Side chains at the interface of a minibinder and a RimI-like enzyme

The starting design is a helical minibinder of 64 residues, set against the ribosomal protein S18 acetylase RimI-like enzyme of Porphyromonas loveana. All structures and effects on binding described here are computed predictions, not laboratory measurements.

Target sequence: MIHLIDYSSLPPKEQETAYPFVRQLYEAAFPPEERRSQEDLQHALLHPDCHLSLVREETEATGFMGFLISWELSPTLTFIEHFAILPECRNRQLGSTILKLLTEQVTNAEACMLLEAEPPLTEIARRRIGFYERAGFEIIDTEYLQPSYHLGGAAVPLYLLAFNAQGTNLTEMIRLLYKRVYQTAFPRLP

Starting design: MTDRERMVEVLERAAATKTAGEAMALIRRFKGEHGEAYFDFYDNDPEIRDEIARVYARFKGVFQ

Structure prediction before any mutation:
Amino acid sequence: MIHLIDYSSLPPKEQETAYPFVRQLYEAAFPPEERRSQEDLQHALLHPDCHLSLVREETEATGFMGFLISWELSPTLTFIEHFAILPECRNRQLGSTILKLLTEQVTNAEACMLLEAEPPLTEIARRRIGFYERAGFEIIDTEYLQPSYHLGGAAVPLYLLAFNAQGTNLTEMIRLLYKRVYQTAFPRLP
Amino acid sequence: MTDRERMVEVLERAAATKTAGEAMALIRRFKGEHGEAYFDFYDNDPEIRDEIARVYARFKGVFQ
Repeated sequence: MIHLIDYSSLPPKEQETAYPFVRQLYEAAFPPEERRSQEDLQHALLHPDCHLSLVREETEATGFMGFLISWELSPTLTFIEHFAILPECRNRQLGSTILKLLTEQVTNAEACMLLEAEPPLTEIARRRIGFYERAGFEIIDTEYLQPSYHLGGAAVPLYLLAFNAQGTNLTEMIRLLYKRVYQTAFPRLP
Repeated sequence: MTDRERMVEVLERAAATKTAGEAMALIRRFKGEHGEAYFDFYDNDPEIRDEIARVYARFKGVFQ
């Protein structure tokens, strides 16, 4: 059985192996423009609303299979910033399993979950959008601009998707996202 | 006891813990029980916000 385990809940010995694993996979999985510098990642992970979770199989002693970085934007709003699985664990069922666990948690808490996705302009991007839609996500903004992770960098056009977004205020969700995750003023982007 | 007084007490307890994980757990428990108050303090109360930052600074070498 696959589990998401909060980093802060790991014994110190496991924390020592968990963070190097995350650092290595983070740099391998995301190009520089789609991720934080190592220093900024460390700073973000110290934020009380930022959660680092490890993907591990319960009965397996072999180690971590992936990670998830998420943010609590409000008591009822969660944002998935980064999700990565080891290439040798590449399995659409593993991604689906984790996403189902997350949507069940959000459903039980009567909350909303946000994520960003590349516009469906390539086959890979279309498949990824389809994957989220089959899990119950809806496209809520096709003109969303992701602030750059780097000072002076250009904003990136992405789609914003949400699970369980009934009655939510899009402008307020984006304001919280910019404020808490990207630490920038809304909406002035290049 | 007001929610602010509860938050201050939680921060005092968190500052006294032996491990980063224990401190985080205390703050996260308050957030789970008093989420709207927590976010209001974080956004609008610089004294609370600064104290949260001081507690979390204890983890500064953890992500090496």

From the binder's second helix, Arg28 forms a salt bridge with target Asp6, and Lys31 pairs with target Asp49 and Glu72. On the third helix, Phe39 lies against the target's Glu72 to Pro75 stretch, while Asp43 pairs with target Lys179 and Arg180. The fourth helix and tail cover target Tyr7, Leu46 and Pro48. Each trial mutates the parent, meaning the best binder so far.

1. What happens if we change lysine 31 to asparagine? The variant comes out far behind in the prediction. Lysine makes its salt bridges and a hydrogen bond to the backbone of target Pro48, whereas with asparagine the binder cannot be placed reliably. A short, neutral amide probably lacks the reach and charge this acidic patch calls for.

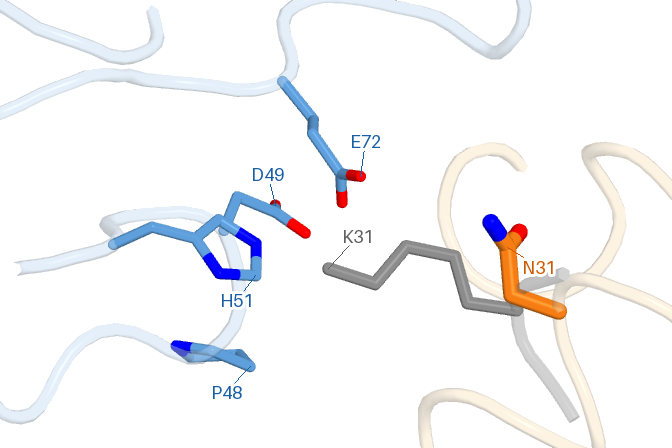
Lysine 31 to asparagine, overlaid on the parent's pose, with the old side chain gray, the new one orange, and target Pro48, Asp49, His51 and Glu72 blue. The close-ups each come from a single predicted structure, whose polar contacts are dashed; the description keeps to bonds found in a majority of the models.

2. On the third helix, how does tyrosine 38 to threonine fare? It is predicted to bind worse. Tyrosine both rests against target Asp49 and hydrogen-bonds to it, and the variant's placement is uncertain. Threonine has a hydroxyl too, but presumably holds it too near the backbone to substitute.

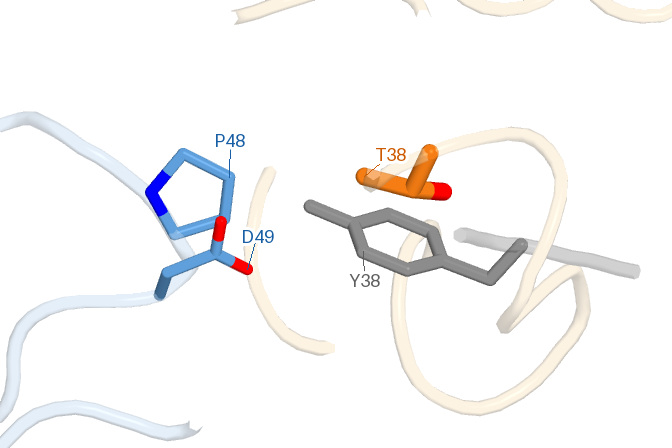
Tyrosine 38 to threonine, beside target Pro48 and Asp49.

3. And tyrosine 38 to valine? This is a far poorer predicted binder than the parent, again without a dependable pose. Valine offers target Asp49 neither ring nor hydroxyl. Both replacements are short and branch near the backbone, which helices disfavor, so lost reach and a less stable helix may each contribute.

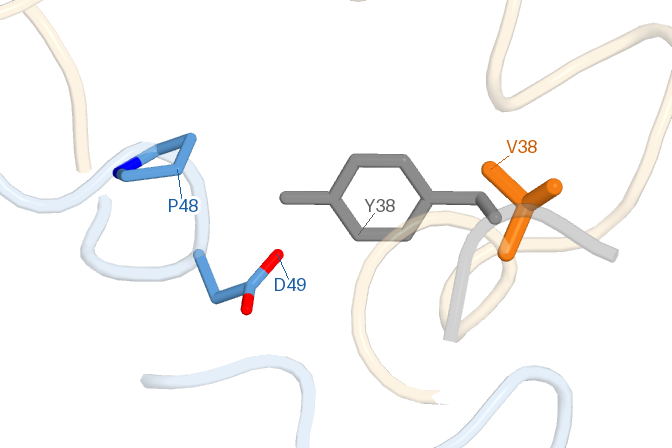
Tyrosine 38 to valine, overlaid on the parent's pose near target Pro48 and Asp49.

4. What if we combine phenylalanine 39 to arginine with aspartate 43 to asparagine? Predicted binding is about unchanged, so the parent stays. In a different pose, Arg39 trades the ring's broad packing for salt bridges to target Asp49 and Glu72 and contact with Pro48. Asn43 gives up the bridges to target Lys179 and Arg180. The new charge pairs may offset these losses.

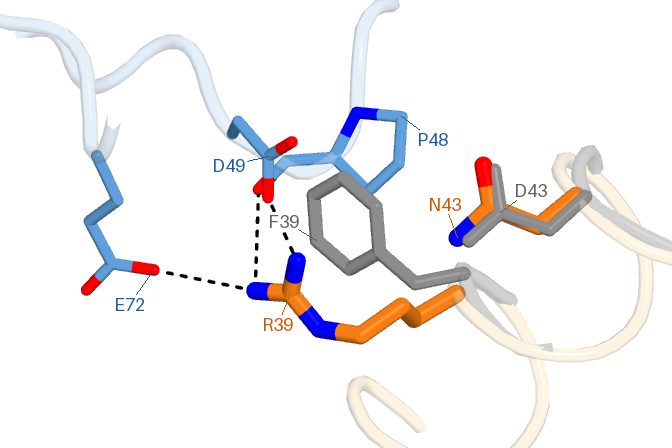
Phenylalanine 39 to arginine and aspartate 43 to asparagine near target Pro48, Asp49 and Glu72, with the parent overlaid on the new pose.

5. Back on the second helix, what does alanine 20 to phenylalanine do? It is predicted to boost binding greatly, and the variant becomes the parent. Alanine has no lasting partner, but the ring reaches target Tyr7, Ser8 and Leu46, plausibly burying a largely nonpolar patch. Binder Met24, Ile27 and Arg28 also gain contact with target Pro48, although binder Phe59 leaves target Leu46.

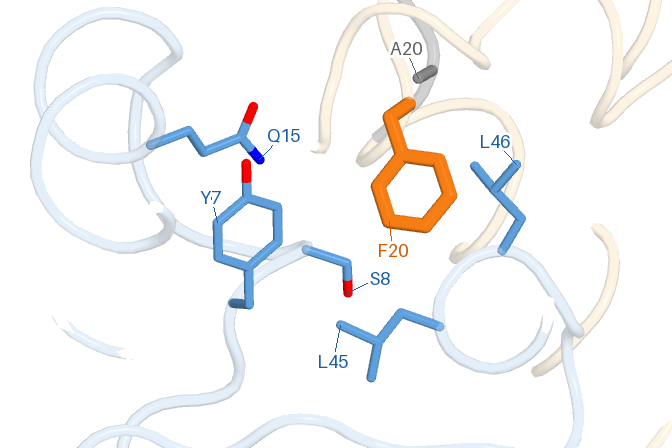
Alanine 20 to phenylalanine, among target Tyr7, Ser8, Gln15, Leu45 and Leu46.

6. What does one added hydroxyl do, in phenylalanine 39 to tyrosine? The result is inferior by the score. Tyrosine keeps most of the packing and hydrogen-bonds to the backbone of target Glu72, but no longer lies against that residue or Asp49. The bond may not repay the cost of stripping water from the hydroxyl.

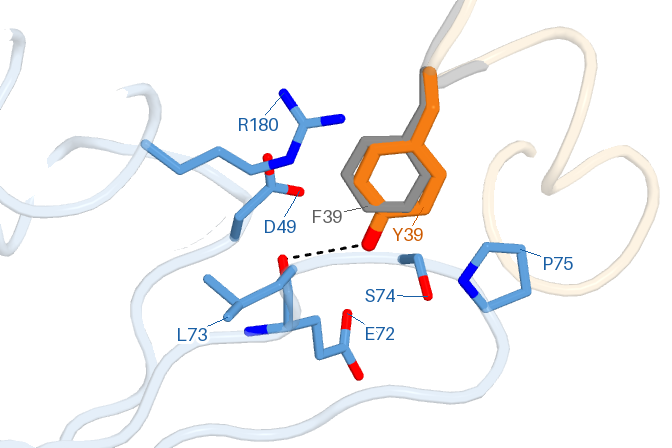
Phenylalanine 39 to tyrosine, with target Asp49, Glu72 to Pro75, and Arg180.

7. How about tyrosine 42 to methionine together with tyrosine 56 to leucine? The pair comes out ahead in the prediction and is carried forward. On the third helix, Met42 loses tyrosine's hydrogen bond to target His47 but touches Leu46 and His47, and its backbone bonds to target His43. On the fourth, Leu56 keeps target Leu46 and adds Gln42 and His43. The pose shifts, perhaps because slimmer nonpolar side chains seat more easily, but neither mutation can be credited alone.

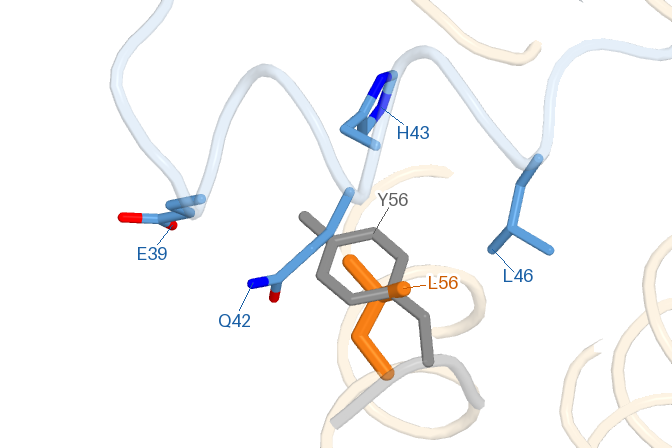
Tyrosine 56 to leucine near target Glu39, Gln42, His43 and Leu46, with the parent overlaid on the new pose.

8. What follows from glycine 21 to glutamate plus aspartate 43 to serine? Together they are predicted to diminish binding sharply. In the parent, the Gly21 backbone bonds to target Gln15, and Asp43 now meets target His47 and Gln183. The variant has no trustworthy pose, so we cannot say which loss matters.

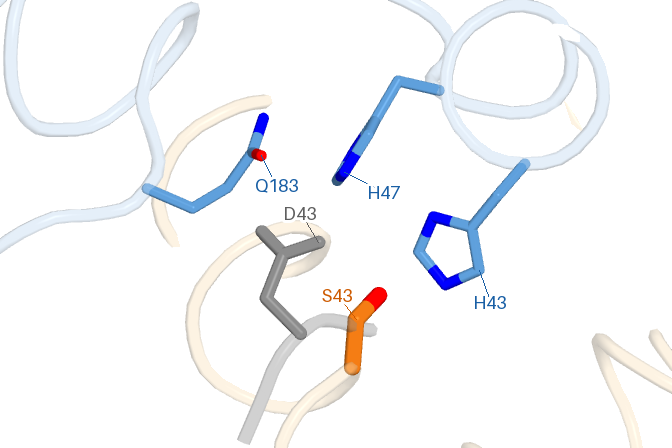
Aspartate 43 to serine, overlaid on the parent's pose near target His43, His47 and Gln183.

9. Where does isoleucine 27 to threonine, on the second helix, leave us? It is roughly level in the prediction and is not kept. Packing against target Leu46 and Pro48 gives way to a hydrogen bond with the Leu46 backbone, apparently an even exchange.

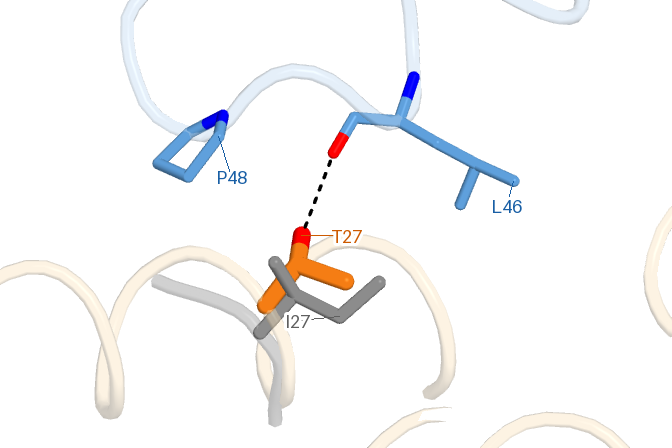
Isoleucine 27 to threonine, beside target Leu46 and Pro48.

10. And isoleucine 27 to leucine? This is a better predicted binder and the new parent. Leucine retains only target Leu46, and binder Asp43 loses its bond to target His47, so the contacts do not explain the gain. Leucine's greater preference for helices is one possibility.

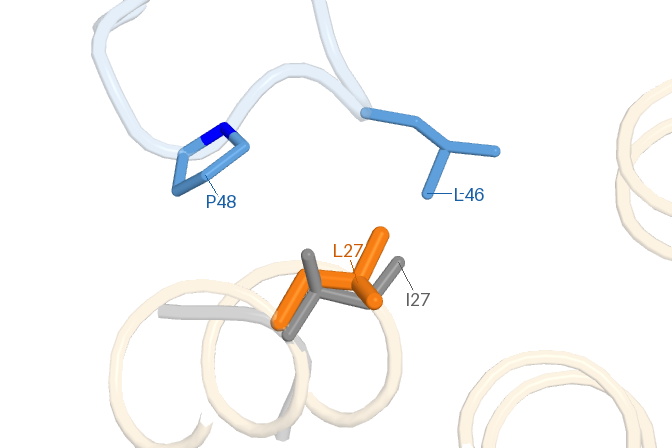
Isoleucine 27 to leucine, beside target Leu46 and Pro48.

11. In this newer setting, what comes of returning phenylalanine 20 to alanine? The variant is predicted to bind worse. The ring covers target Leu45 and Leu46, whereas alanine only grazes Leu46 and the binder sits differently. This supports a role for nonpolar bulk here.

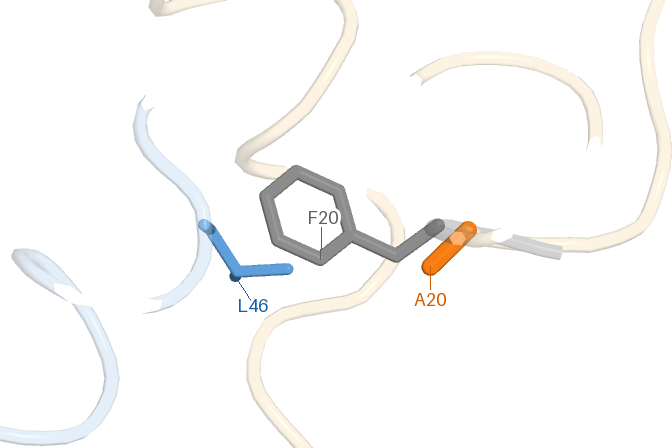
Phenylalanine 20 to alanine near target Leu46, with the parent overlaid on the new pose.

12. What would you expect from isoleucine 52 to arginine, on the fourth helix, with glutamine 64 to leucine at the tail's end? They come out behind in the prediction. Arg52 adds hydrogen bonds to target His43, which isoleucine merely touches, and reaches Leu46, but binder Met42 loses its hold on both. Binder position 64 stays marginal. Arginine may be displacing a useful neighbor, though the mutations are not separated.

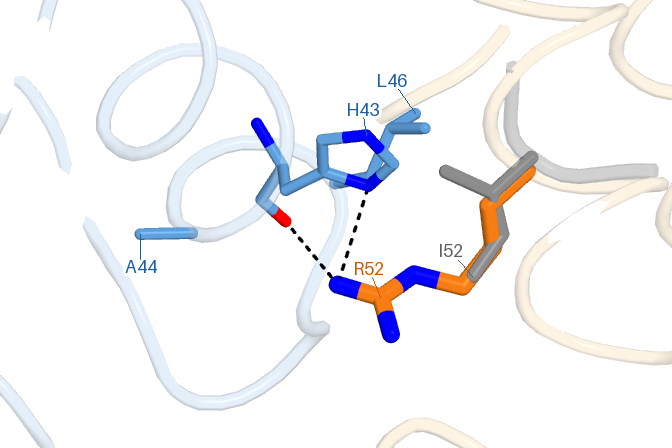
Isoleucine 52 to arginine, with target His43, Ala44 and Leu46.

13. How does the third helix take glycine 35 to proline? The variant is superior by the score and becomes the parent. Glycine has no stable contact, while proline meets target Pro75. The pose shifts, restoring contacts of binder Phe20 with target Ser8 and of binder Met24 and Arg28 with target Pro48, while others lapse, including the bond to target Gln15. Proline is often tolerated near the start of a helix, and may add both rigidity and nonpolar surface here.

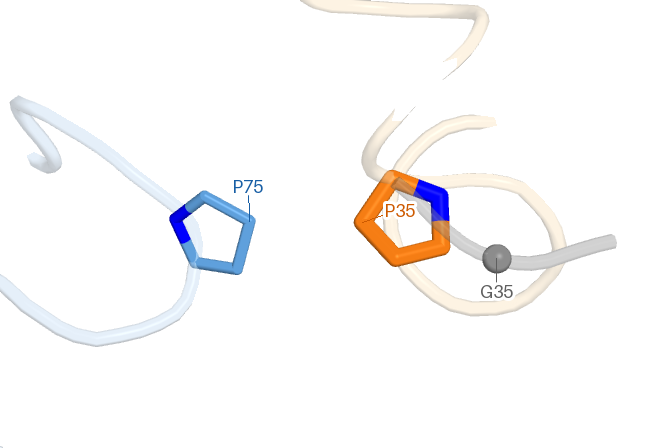
Glycine 35 to proline near target Pro75, with the parent overlaid on the new pose.

14. What about lysine 31 to arginine? The prediction hardly moves, and lysine stays. Arginine keeps the bond to target Pro48 and the bridge to Asp49, and adds a hydrogen bond to target His51, but only touches Glu72. Either long, positive side chain seems to serve.

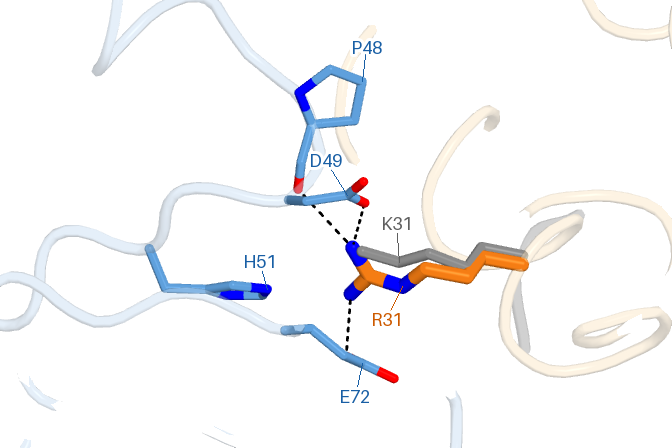
Lysine 31 to arginine, among target Pro48, Asp49, His51 and Glu72.

15. What happens when phenylalanine 20 to lysine accompanies glutamine 64 to leucine? The design is predicted to bind far worse. Lys20 leaves target Tyr7 and Ser8 and scarcely reaches Leu46, while Leu64 settles against target Glu16. Binder Met24, Lys60 and Val62 also lose contacts. Given the alanine results, the missing ring is a likely cause, but Leu64 may contribute.

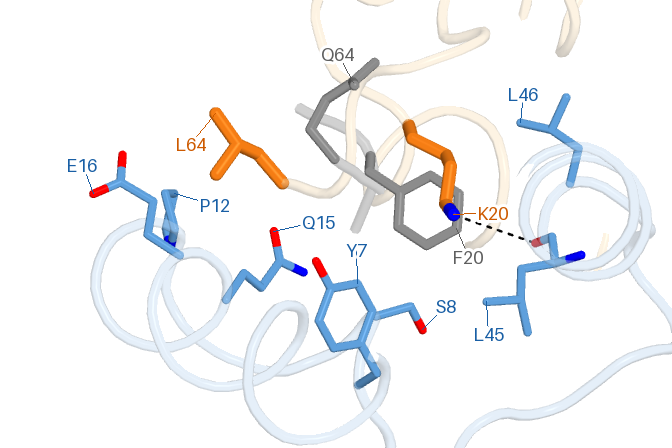
Phenylalanine 20 to lysine and glutamine 64 to leucine, with target residues including Tyr7, Ser8, Glu16 and Leu46.

16. How does phenylalanine 39 to histidine compare? It is about equal by the score, so phenylalanine remains. Histidine keeps target Pro75 and exchanges the wider packing for a hydrogen bond to target Arg180, while binder Leu56 gains target Leu46. These changes plausibly balance.

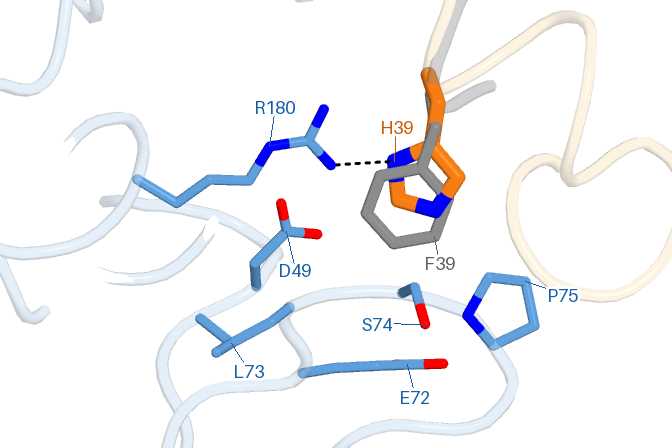
Phenylalanine 39 to histidine, with target Asp49, Glu72 to Pro75, and Arg180.

The best design of the series comes from trial 13 and is predicted to bind far better than the start, with a confidently modelled interface. It carries Phe20, Leu27, Pro35, Met42 and Leu56.

Final design: MTDRERMVEVLERAAATKTFGEAMALLRRFKGEHPEAYFDFMDNDPEIRDEIARVLARFKGVFQ

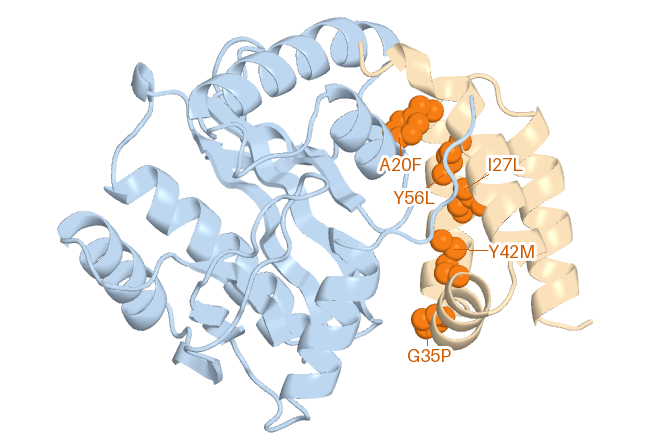
The final complex, with the target pale blue, the binder pale orange and side chains that differ from the start as orange spheres.

So what does this target want from a binder? The predictions favor a large nonpolar ring at binder position 20, against target Tyr7, Ser8 and Leu46. Around target Asp49 and Glu72, they favor a long positive side chain at binder position 31 and tyrosine at 38. They also prefer leucine at 27, proline at 35, and methionine 42 with leucine 56 as a pair, which finally meet target Phe186 and Pro48 respectively. Binder position 39 accepts phenylalanine or histidine. The salt bridges of binder Arg28 and Asp43 and the packing of binder Phe63 also support the modelled interface, though no trial isolates them.

The predictions argue against small residues at binder position 20, a short neutral one at 31, short branched ones at 38, and tyrosine at 39. An added hydrogen bond brings no predicted gain in these trials when it simply replaces existing packing.